Designing a minibinder against a Streptomyces STAS domain

The target was a STAS domain-containing protein from Streptomyces, possibly a single domain of it.

Target sequence: MSSFRGGGCSLRVVGKVGHRTTDAFADVLETALAWPGDIQVDMQALEFIDLSGVRALARAAARLEDDRRLHVVELAPLLCQVISMVGFDEPSALVVTAQEVPA

Starting binder, 72 residues: MVKLKIELRAKSKDKEKAKKIKELIIDKFFEINEKIEIDEETKDYLELYLRYEFYFDGELYAEKELEIPEKN

This is the structural model for those sequences.
């Protein structure tokens, strides 16, 4: 899961991903896909994400080819359950890791 | 008010590819800024902070911070 093919890209998302910010979030995600290697999206400081934001993550992961993975890390456990329930982690390239408890 | 901050960090061992991707990312940031500035609803409700750091062979070679929309 470490760096692949000479690099990696990491995004940290702070605040809210919702109806007014989802397009900007999706645009940045799409741009990050141009970078070689795995993509990490750190959501430790994410306050909120709706289904359109989750869909943007799933769509980005579905566009990855070869052995590239999109890692969503530090996501609040409730949101991890939502992603699993709706099947957005069905793309094998989307790897979701819940936030660790002691903050 | 809705706030979104995105910090992007990218590493590469291919300098020429990294330079091209950096230019694409910068172009995208300007496109986002233009869309937000002309959308009256979004402009009043959104603060977007974009920061990137690009590393080549373990060394930082480019970084930039942008507020979208730009505030002066």
């Amino acid at each position: 899961m470490s760096s692949f093919r000479g690099g990696g890209c990491s995004l940290r998302v702070v605040g809210k991903v919702g109806h007014r910010t989802t397009d900007a979030f999706a645009d940045v995600l799409e741009t990050a896909l141009a970078w070689p290697g795995d993509i990490q999206v750190d959501m430790q400081a994410l306050e909120f994400i709706d289904l359109s934001g989750v869909r943007a993550l799933a769509r980005a992961a579905a566009r990855l080819e070869d052995d590239r993975r999109l890692h969503v890390v530090e996501l609040a456990p409730l949101l991890c359950q939502v992603i699993s329930m709706v099947g957005f982690d069905e793309p094998s390239a989307l790897v979701v890791t819940a936030q660790e408890v002691p903050a | 008010m809705v706030k979104l901050k995105i910090e992007l960090r990218a590493k590469s061992k291919d300098k020429e590819k990294a330079k091209k991707i950096k230019e694409l990312i910068i172009d995208k940031f300007f496109e986002i800024n233009e869309k937000i500035e002309i959308d009256e609803e979004t402009k009043d409700y959104l603060e977007l902070y974009l920061r990137y750091e690009f590393y080549f062979d373990g060394e930082l070679y480019a970084e930039k911070e942008l507020e979208i929309p730009e505030k002066n």

The binder's first strand paired with a target strand, its backbone hydrogen-bonding to target Gly8, Ser10, Arg12, Val14 and Lys16. Binder Leu4, Ile6 and Leu8 packed against the target between Thr21 on its helix and Cys9 on its strand. The binder's first helix ran past target Asp27, Thr31 and Trp35, and its second touched target Arg20.

All structures, and all judgments of whether binding rose, fell or held, were computed rather than measured. Each mutant was built from, and compared with, the best design so far, called the incumbent.

Mutant 1. K22A with I32M left the binder's predicted hold on the target looser. In the binder's first helix, Lys22 had only grazed target Trp35, while Ile32 had packed against target Asp27. The mutant could not be placed with confidence, so its contacts offered no explanation. The starting design remained the incumbent.

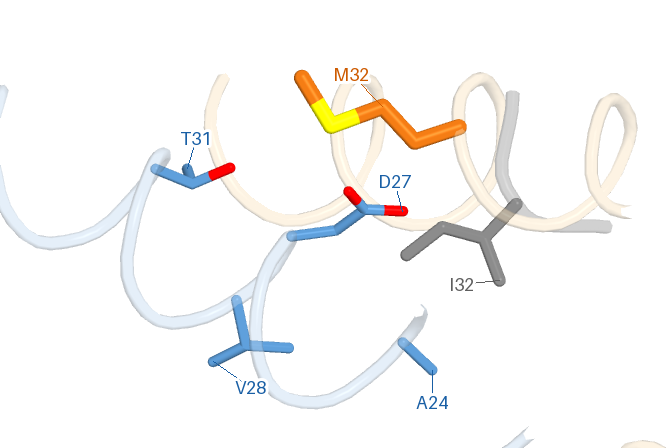
I32M near target Ala24, Asp27, Val28 and Thr31, with the old side chain gray, the new one orange and target residues blue. These views use one predicted model apiece and draw its polar contacts as dashes; the discussion ignores those that don't recur across predictions.

Mutant 2. Predicted affinity after L4I, A10V, K11Q and Y45Q was reduced. Binder Leu4 had rested on target Thr21, Ala10 on Cys9 and Trp35, and Tyr45 on Arg20, while binder Lys11 had made backbone bonds to Gly8 and Trp35. No reliable binding position emerged, and the blame could not be divided among the substitutions.

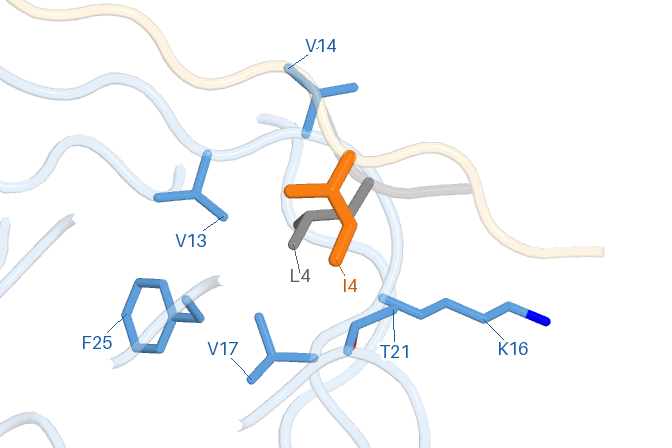
L4I, laid onto the earlier design's pose, near target Val13, Val17, Thr21 and Phe25.

Mutant 3. K11Y with K35R was flagged as a likely large gain in affinity. Binder Tyr11, late in the first strand, kept the backbone bonds of the lysine and added packing on target Phe4 and Arg5. Binder Arg35 preserved the salt bridge to target Asp27. Elsewhere, binder Phe29 reached target Val28, while Glu41 lost its bridge to target Arg20. The broad tyrosine ring or arginine's capacity for hydrogen bonding may have helped, but neither was tested alone. Both were carried forward.

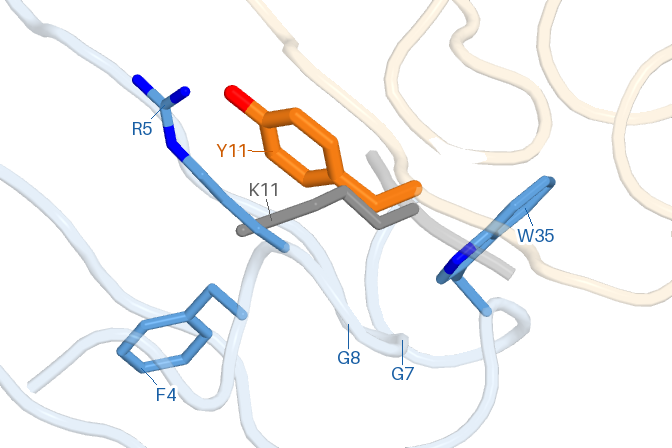
K11Y with target Phe4, Arg5, Gly7, Gly8 and Trp35.

Mutant 4. Carrying A10N and Y11K, this mutant fell far short of the incumbent in predicted binding. Its placement was uncertain. Binder Ala10 had packed on target Trp35, and Tyr11 on target Phe4 and Arg5. Since lysine at 11 had allowed docking in the starting design, the larger, polar asparagine beside the tryptophan was a plausible culprit.

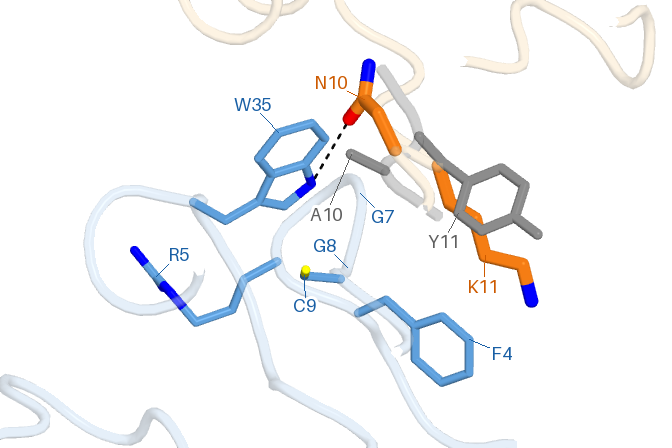
Y11K and A10N near target Phe4, Arg5, Gly8, Cys9 and Trp35.

Mutant 5. Introduced into the binder's first helix, A18I and K28W were a major setback for predicted binding. Binder Ala18 had lain against target Trp35 and Lys28 against target Thr31. Both replacements added bulk and may have crowded the interface, although no trustworthy complex was available to show this.

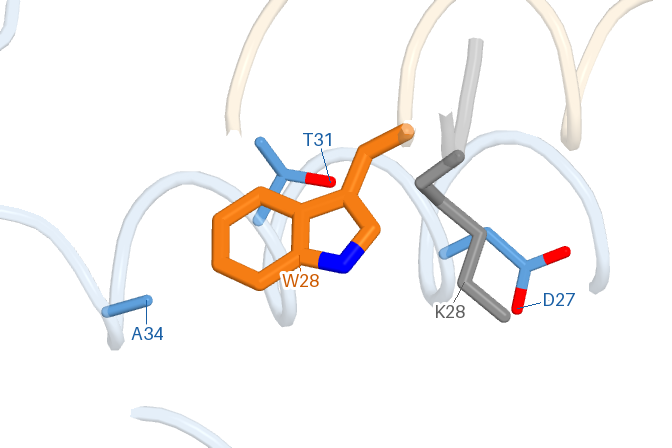
K28W near target Asp27, Thr31 and Ala34.

Mutant 6. V2D, A10G, K17F and Y45H together tightened the modelled hold on the target. Val2 had hardly met the target, whereas binder Asp2 formed a salt bridge with target Arg20, on which His45 packed as the tyrosine had. Binder Phe17 gave a previously idle helix position a nonpolar contact with target Trp35 and Pro36. Binder Gly10 only brushed Trp35, and Tyr11 left target Phe4 and Arg5. The new charge pair and aromatic packing probably outweighed these losses, and the mutant became the incumbent.

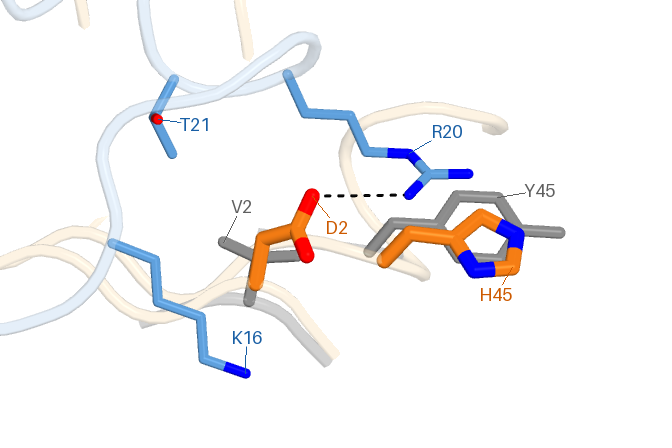
V2D and Y45H with target Lys16, Arg20 and Thr21.

Mutant 7. Computed affinity after K5E and L8Q was essentially unchanged. Binder Glu5 kept the backbone bond to target Val14. Binder Gln8 packed on target Cys9 and Leu11 as leucine had, and also hydrogen-bonded to Thr31 and Trp35. Those bonds may simply have repaid the cost of taking an amide out of water. Neither substitution was adopted here.

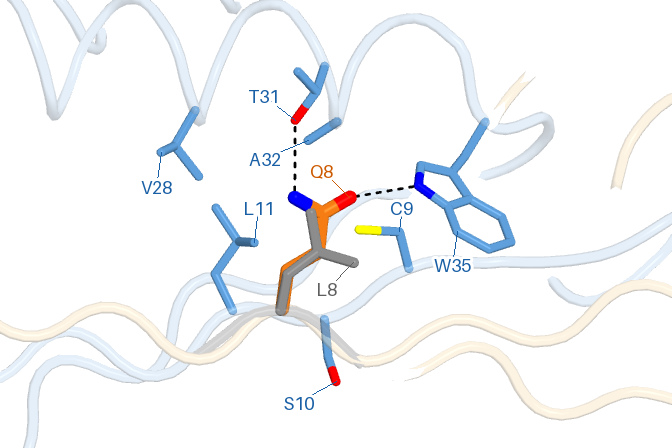
L8Q among target Cys9, Leu11, Thr31 and Trp35.

Mutant 8. The flag on K5V, F17W, L24H and I25H was a predicted loss of affinity. Binder Val5 added packing on target Val14, and Trp17 covered target Trp35 and Pro36 as phenylalanine had. Both new histidines touched target Thr31, which Ile25 had packed on and Leu24 had skimmed. Contacts did not explain the loss; polar rings may have suited the binder's helix less well than aliphatic side chains.

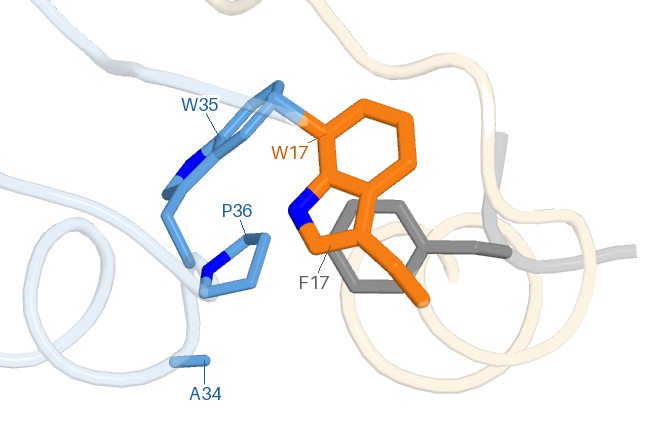
F17W with target Ala34, Trp35 and Pro36.

Mutant 9. In the models, the L4V and R9W mutant bound far less well than the incumbent. Binder Val4 still met target Thr21 and also touched Lys16, while Trp9 kept the backbone bond to target Ser10. Binder Leu8 gained contacts on the target helix, but Ile25 lost target Thr31. The interface seemed to have shifted, perhaps because valine filled the leucine's space poorly.

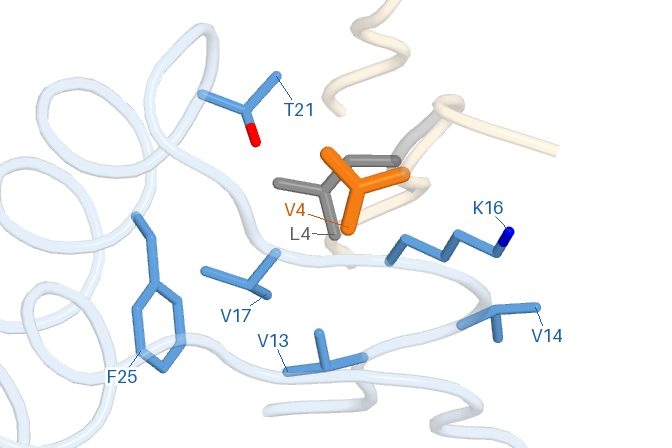
L4V with target Val13, Lys16, Val17, Thr21 and Phe25.

Mutant 10. Introducing I6L, E7R, L24E and L50P was a severe setback for computed binding. No dependable arrangement was found. Binder Ile6 had packed on target Phe25 and Val28, and Glu7 had paired with and packed on target Arg12; Leu24 and Leu50 had been marginal. Proline lacks a backbone NH and could have disrupted the binder's second strand, though it was not isolated.

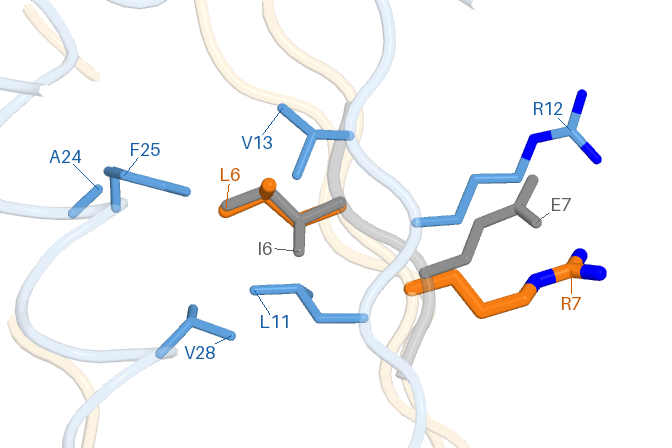
I6L and E7R near target Leu11, Arg12, Phe25 and Val28.

Mutant 11. L4Y with E7M left the predicted grip much looser. The pose was again doubtful, so what became of the contacts of binder Leu4 with target Thr21, and of Glu7 with target Arg12, was unknown. Tyrosine may have been too large for the leucine's site.

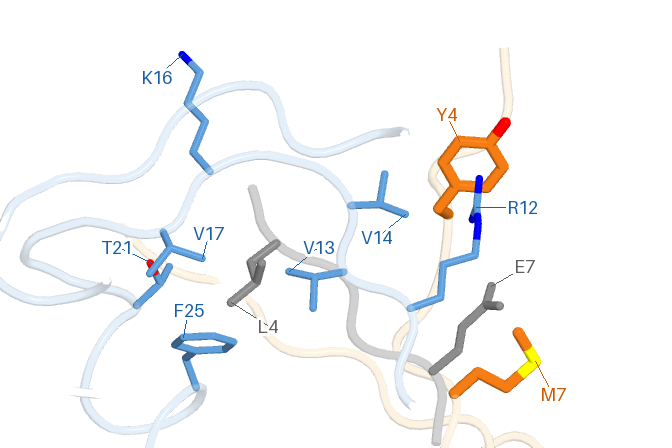
L4Y and E7M, laid onto the earlier design's pose, near target Arg12, Val17, Thr21 and Phe25.

Mutant 12. Expected affinity after K13A and I32N was lower. Binder loop position 13 barely reached target Gly6 either way. Binder Asn32, however, lost the isoleucine's packing on target Asp27, and nearby Arg35 lost its salt bridge to that residue. Ile32 may therefore have helped seat the binder's helix.

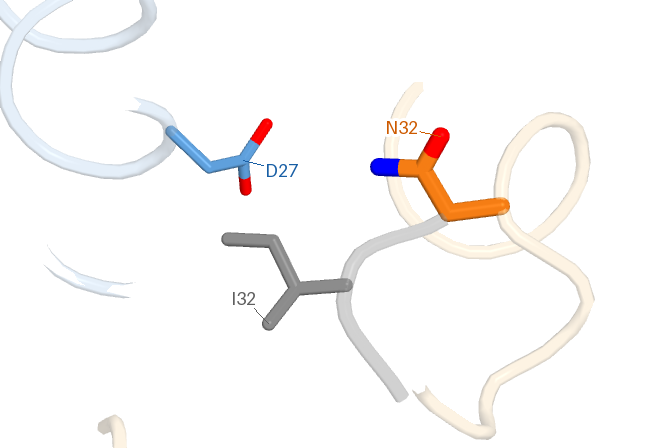
I32N near target Asp27, with the old binder laid onto the new pose.

Mutant 13. R9Y, K28R, L48F and L50F were flagged as a probable large loss of affinity. Binder Tyr9 kept the backbone bond to target Ser10. Binder Arg28 retained target Thr31 but not Asp27. On the binder's second strand, Phe48 gained packing on target Ala24 and Val28, while Phe50 stayed peripheral. Binder Asp2 lost its bridge to target Arg20, suggesting that the added bulk had displaced the binder.

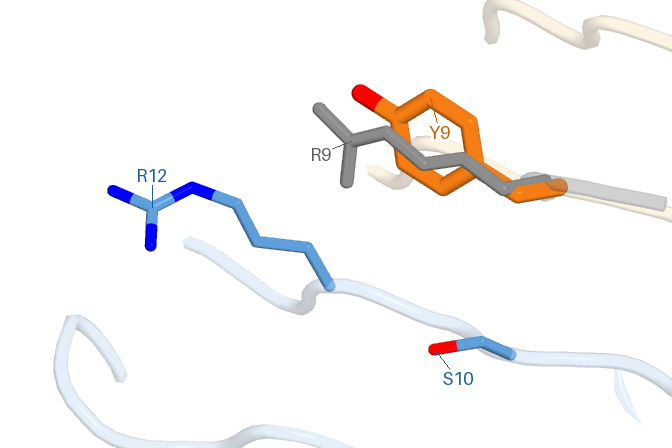
R9Y with target Ser10 and Arg12.

Mutant 14. With E7D and I32H, modelled binding lagged far behind the incumbent's. The shorter binder Asp7 kept its backbone bond to target Arg12 but no longer packed on it. Binder His32 scarcely touched target Asp27, the Arg35 salt bridge vanished, and Lys28 left target Thr31. The resemblance to mutant 12 pointed toward position 32.

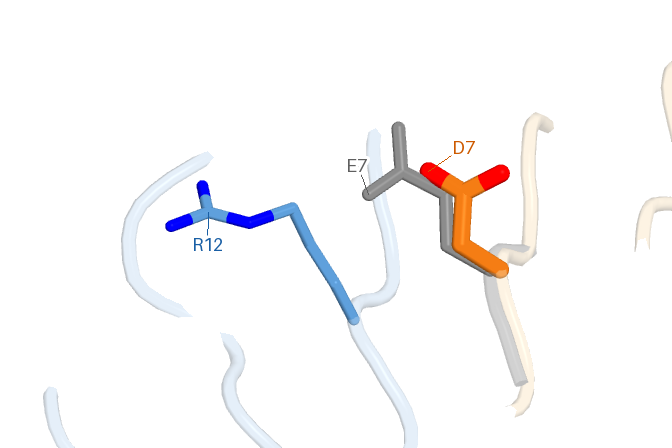
E7D with target Arg12.

Mutant 15. Introduced together, Y11E and L24M were about neutral for predicted binding. Binder Glu11 kept the backbone bond to target Gly8, and Met24 packed on target Thr31 and Ala34, which leucine had only skirted. The ring at 11 appeared dispensable by this stage, unless methionine had compensated. The incumbent stayed.

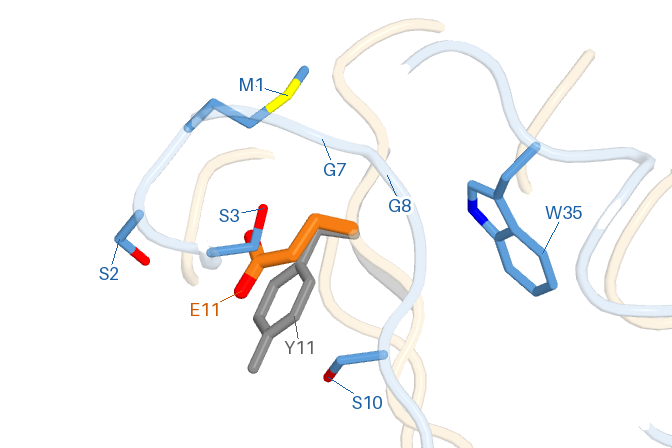
Y11E with target Ser3, Gly7, Gly8, Ser10 and Trp35.

Mutant 16. R35A and L46K greatly loosened the computed hold. Binder Ala35 could not form the salt bridge to target Asp27, and elsewhere on that helix Ile21 and Ile25 lost packing. Binder Lys46 kept the leucine's contact with target Thr21 and bonded to the backbone of Arg20, but brought a positive charge near that arginine. Either substitution could have been costly.

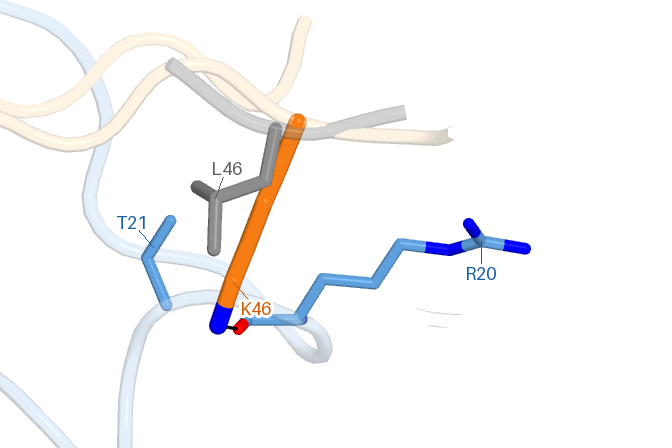
L46K with target Arg20 and Thr21.

Mutant 17. Predicted affinity after L4F and D14E was sharply reduced, and no convincing complex formed. Binder Asp14 lay in a loop without steady target contact, whereas Leu4 had packed on target Thr21. Suspicion thus fell on phenylalanine, consistent with the poor results that accompanied isoleucine, valine and tyrosine there.

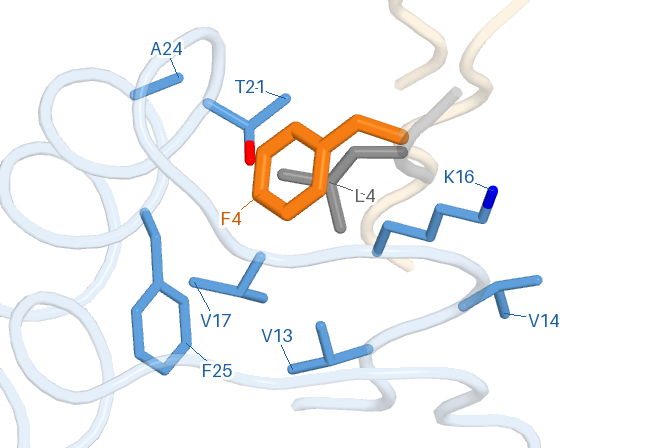
L4F near target Val13, Val17, Thr21, Ala24 and Phe25.

Mutant 18. K5V with E7K was flagged as probably making little difference to affinity. Both binder positions kept their backbone bonds, to target Val14 and Arg12 respectively, although Lys7 no longer packed on Arg12. Tolerance of this charge reversal argued against an essential acid at 7, and suggested that the partner substitutions mattered in mutants 10, 11 and 14. The pair was not kept.

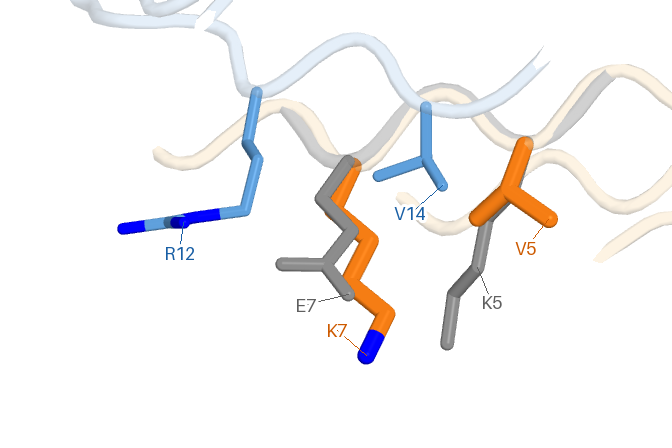
E7K and K5V with target Arg12 and Val14.

Mutant 19. The K5E and F54I mutant outperformed the incumbent in predicted binding. Binder Glu5 added packing on target Val14 to its backbone bond, and Ile54 stayed against target Trp35 as phenylalanine had. Binder Lys28 gained a salt bridge to target Glu30, and Leu48 packed on target Ala24. K5E had been neutral alongside L8Q, so the gain may have come from Ile54 or from the combination. Both were kept.

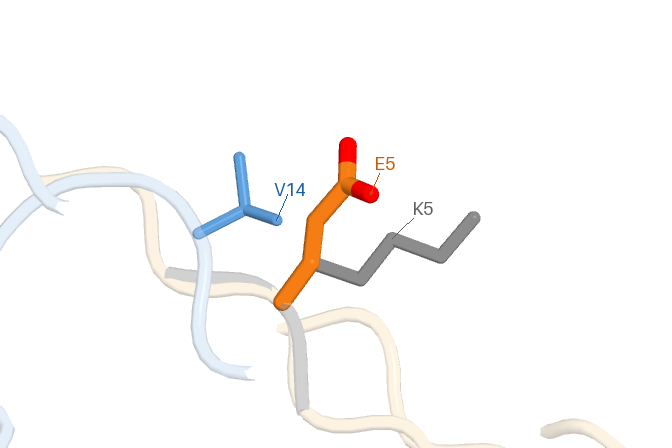
K5E with target Val14.

Mutant 19 was the best design overall, with a confidently modelled interface and predicted binding far better than the start's. It carried V2D, K5E, A10G, K11Y, K17F, K35R, Y45H and F54I.

Final sequence: MDKLEIELRGYSKDKEFAKKIKELIIDKFFEINERIEIDEETKDHLELYLRYEIYFDGELYAEKELEIPEKN

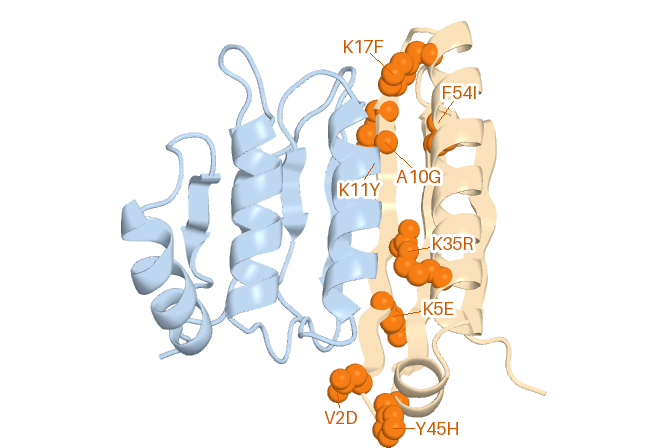
The final complex, with the target pale blue, the binder pale orange and side chains that differ from the start as orange spheres.

The predictions favored a binder strand paired with the target backbone from Gly8 to Lys16, with Leu4 against target Thr21 and Ile6 against Phe25 and Val28. Binder position 8 accepted leucine or glutamine, position 10 did best small, and positions 5, 7 and 11 allowed some variety. Target Trp35 and its neighbors were best covered by nonpolar side chains, namely binder Phe17, Ile21 and Ile54. The favored charge pairs were binder Asp2 with target Arg20, Lys28 with Glu30, and Arg35 with Asp27, the last apparently supported by binder Ile32.

The predictions disfavored replacing binder Leu4 or Ile32, removing the positive charge at 35, placing aromatics at 9, adding bulk at 10, 18 or 28, and putting proline in the second strand. Since substitutions always came in groups, these preferences remained inferences.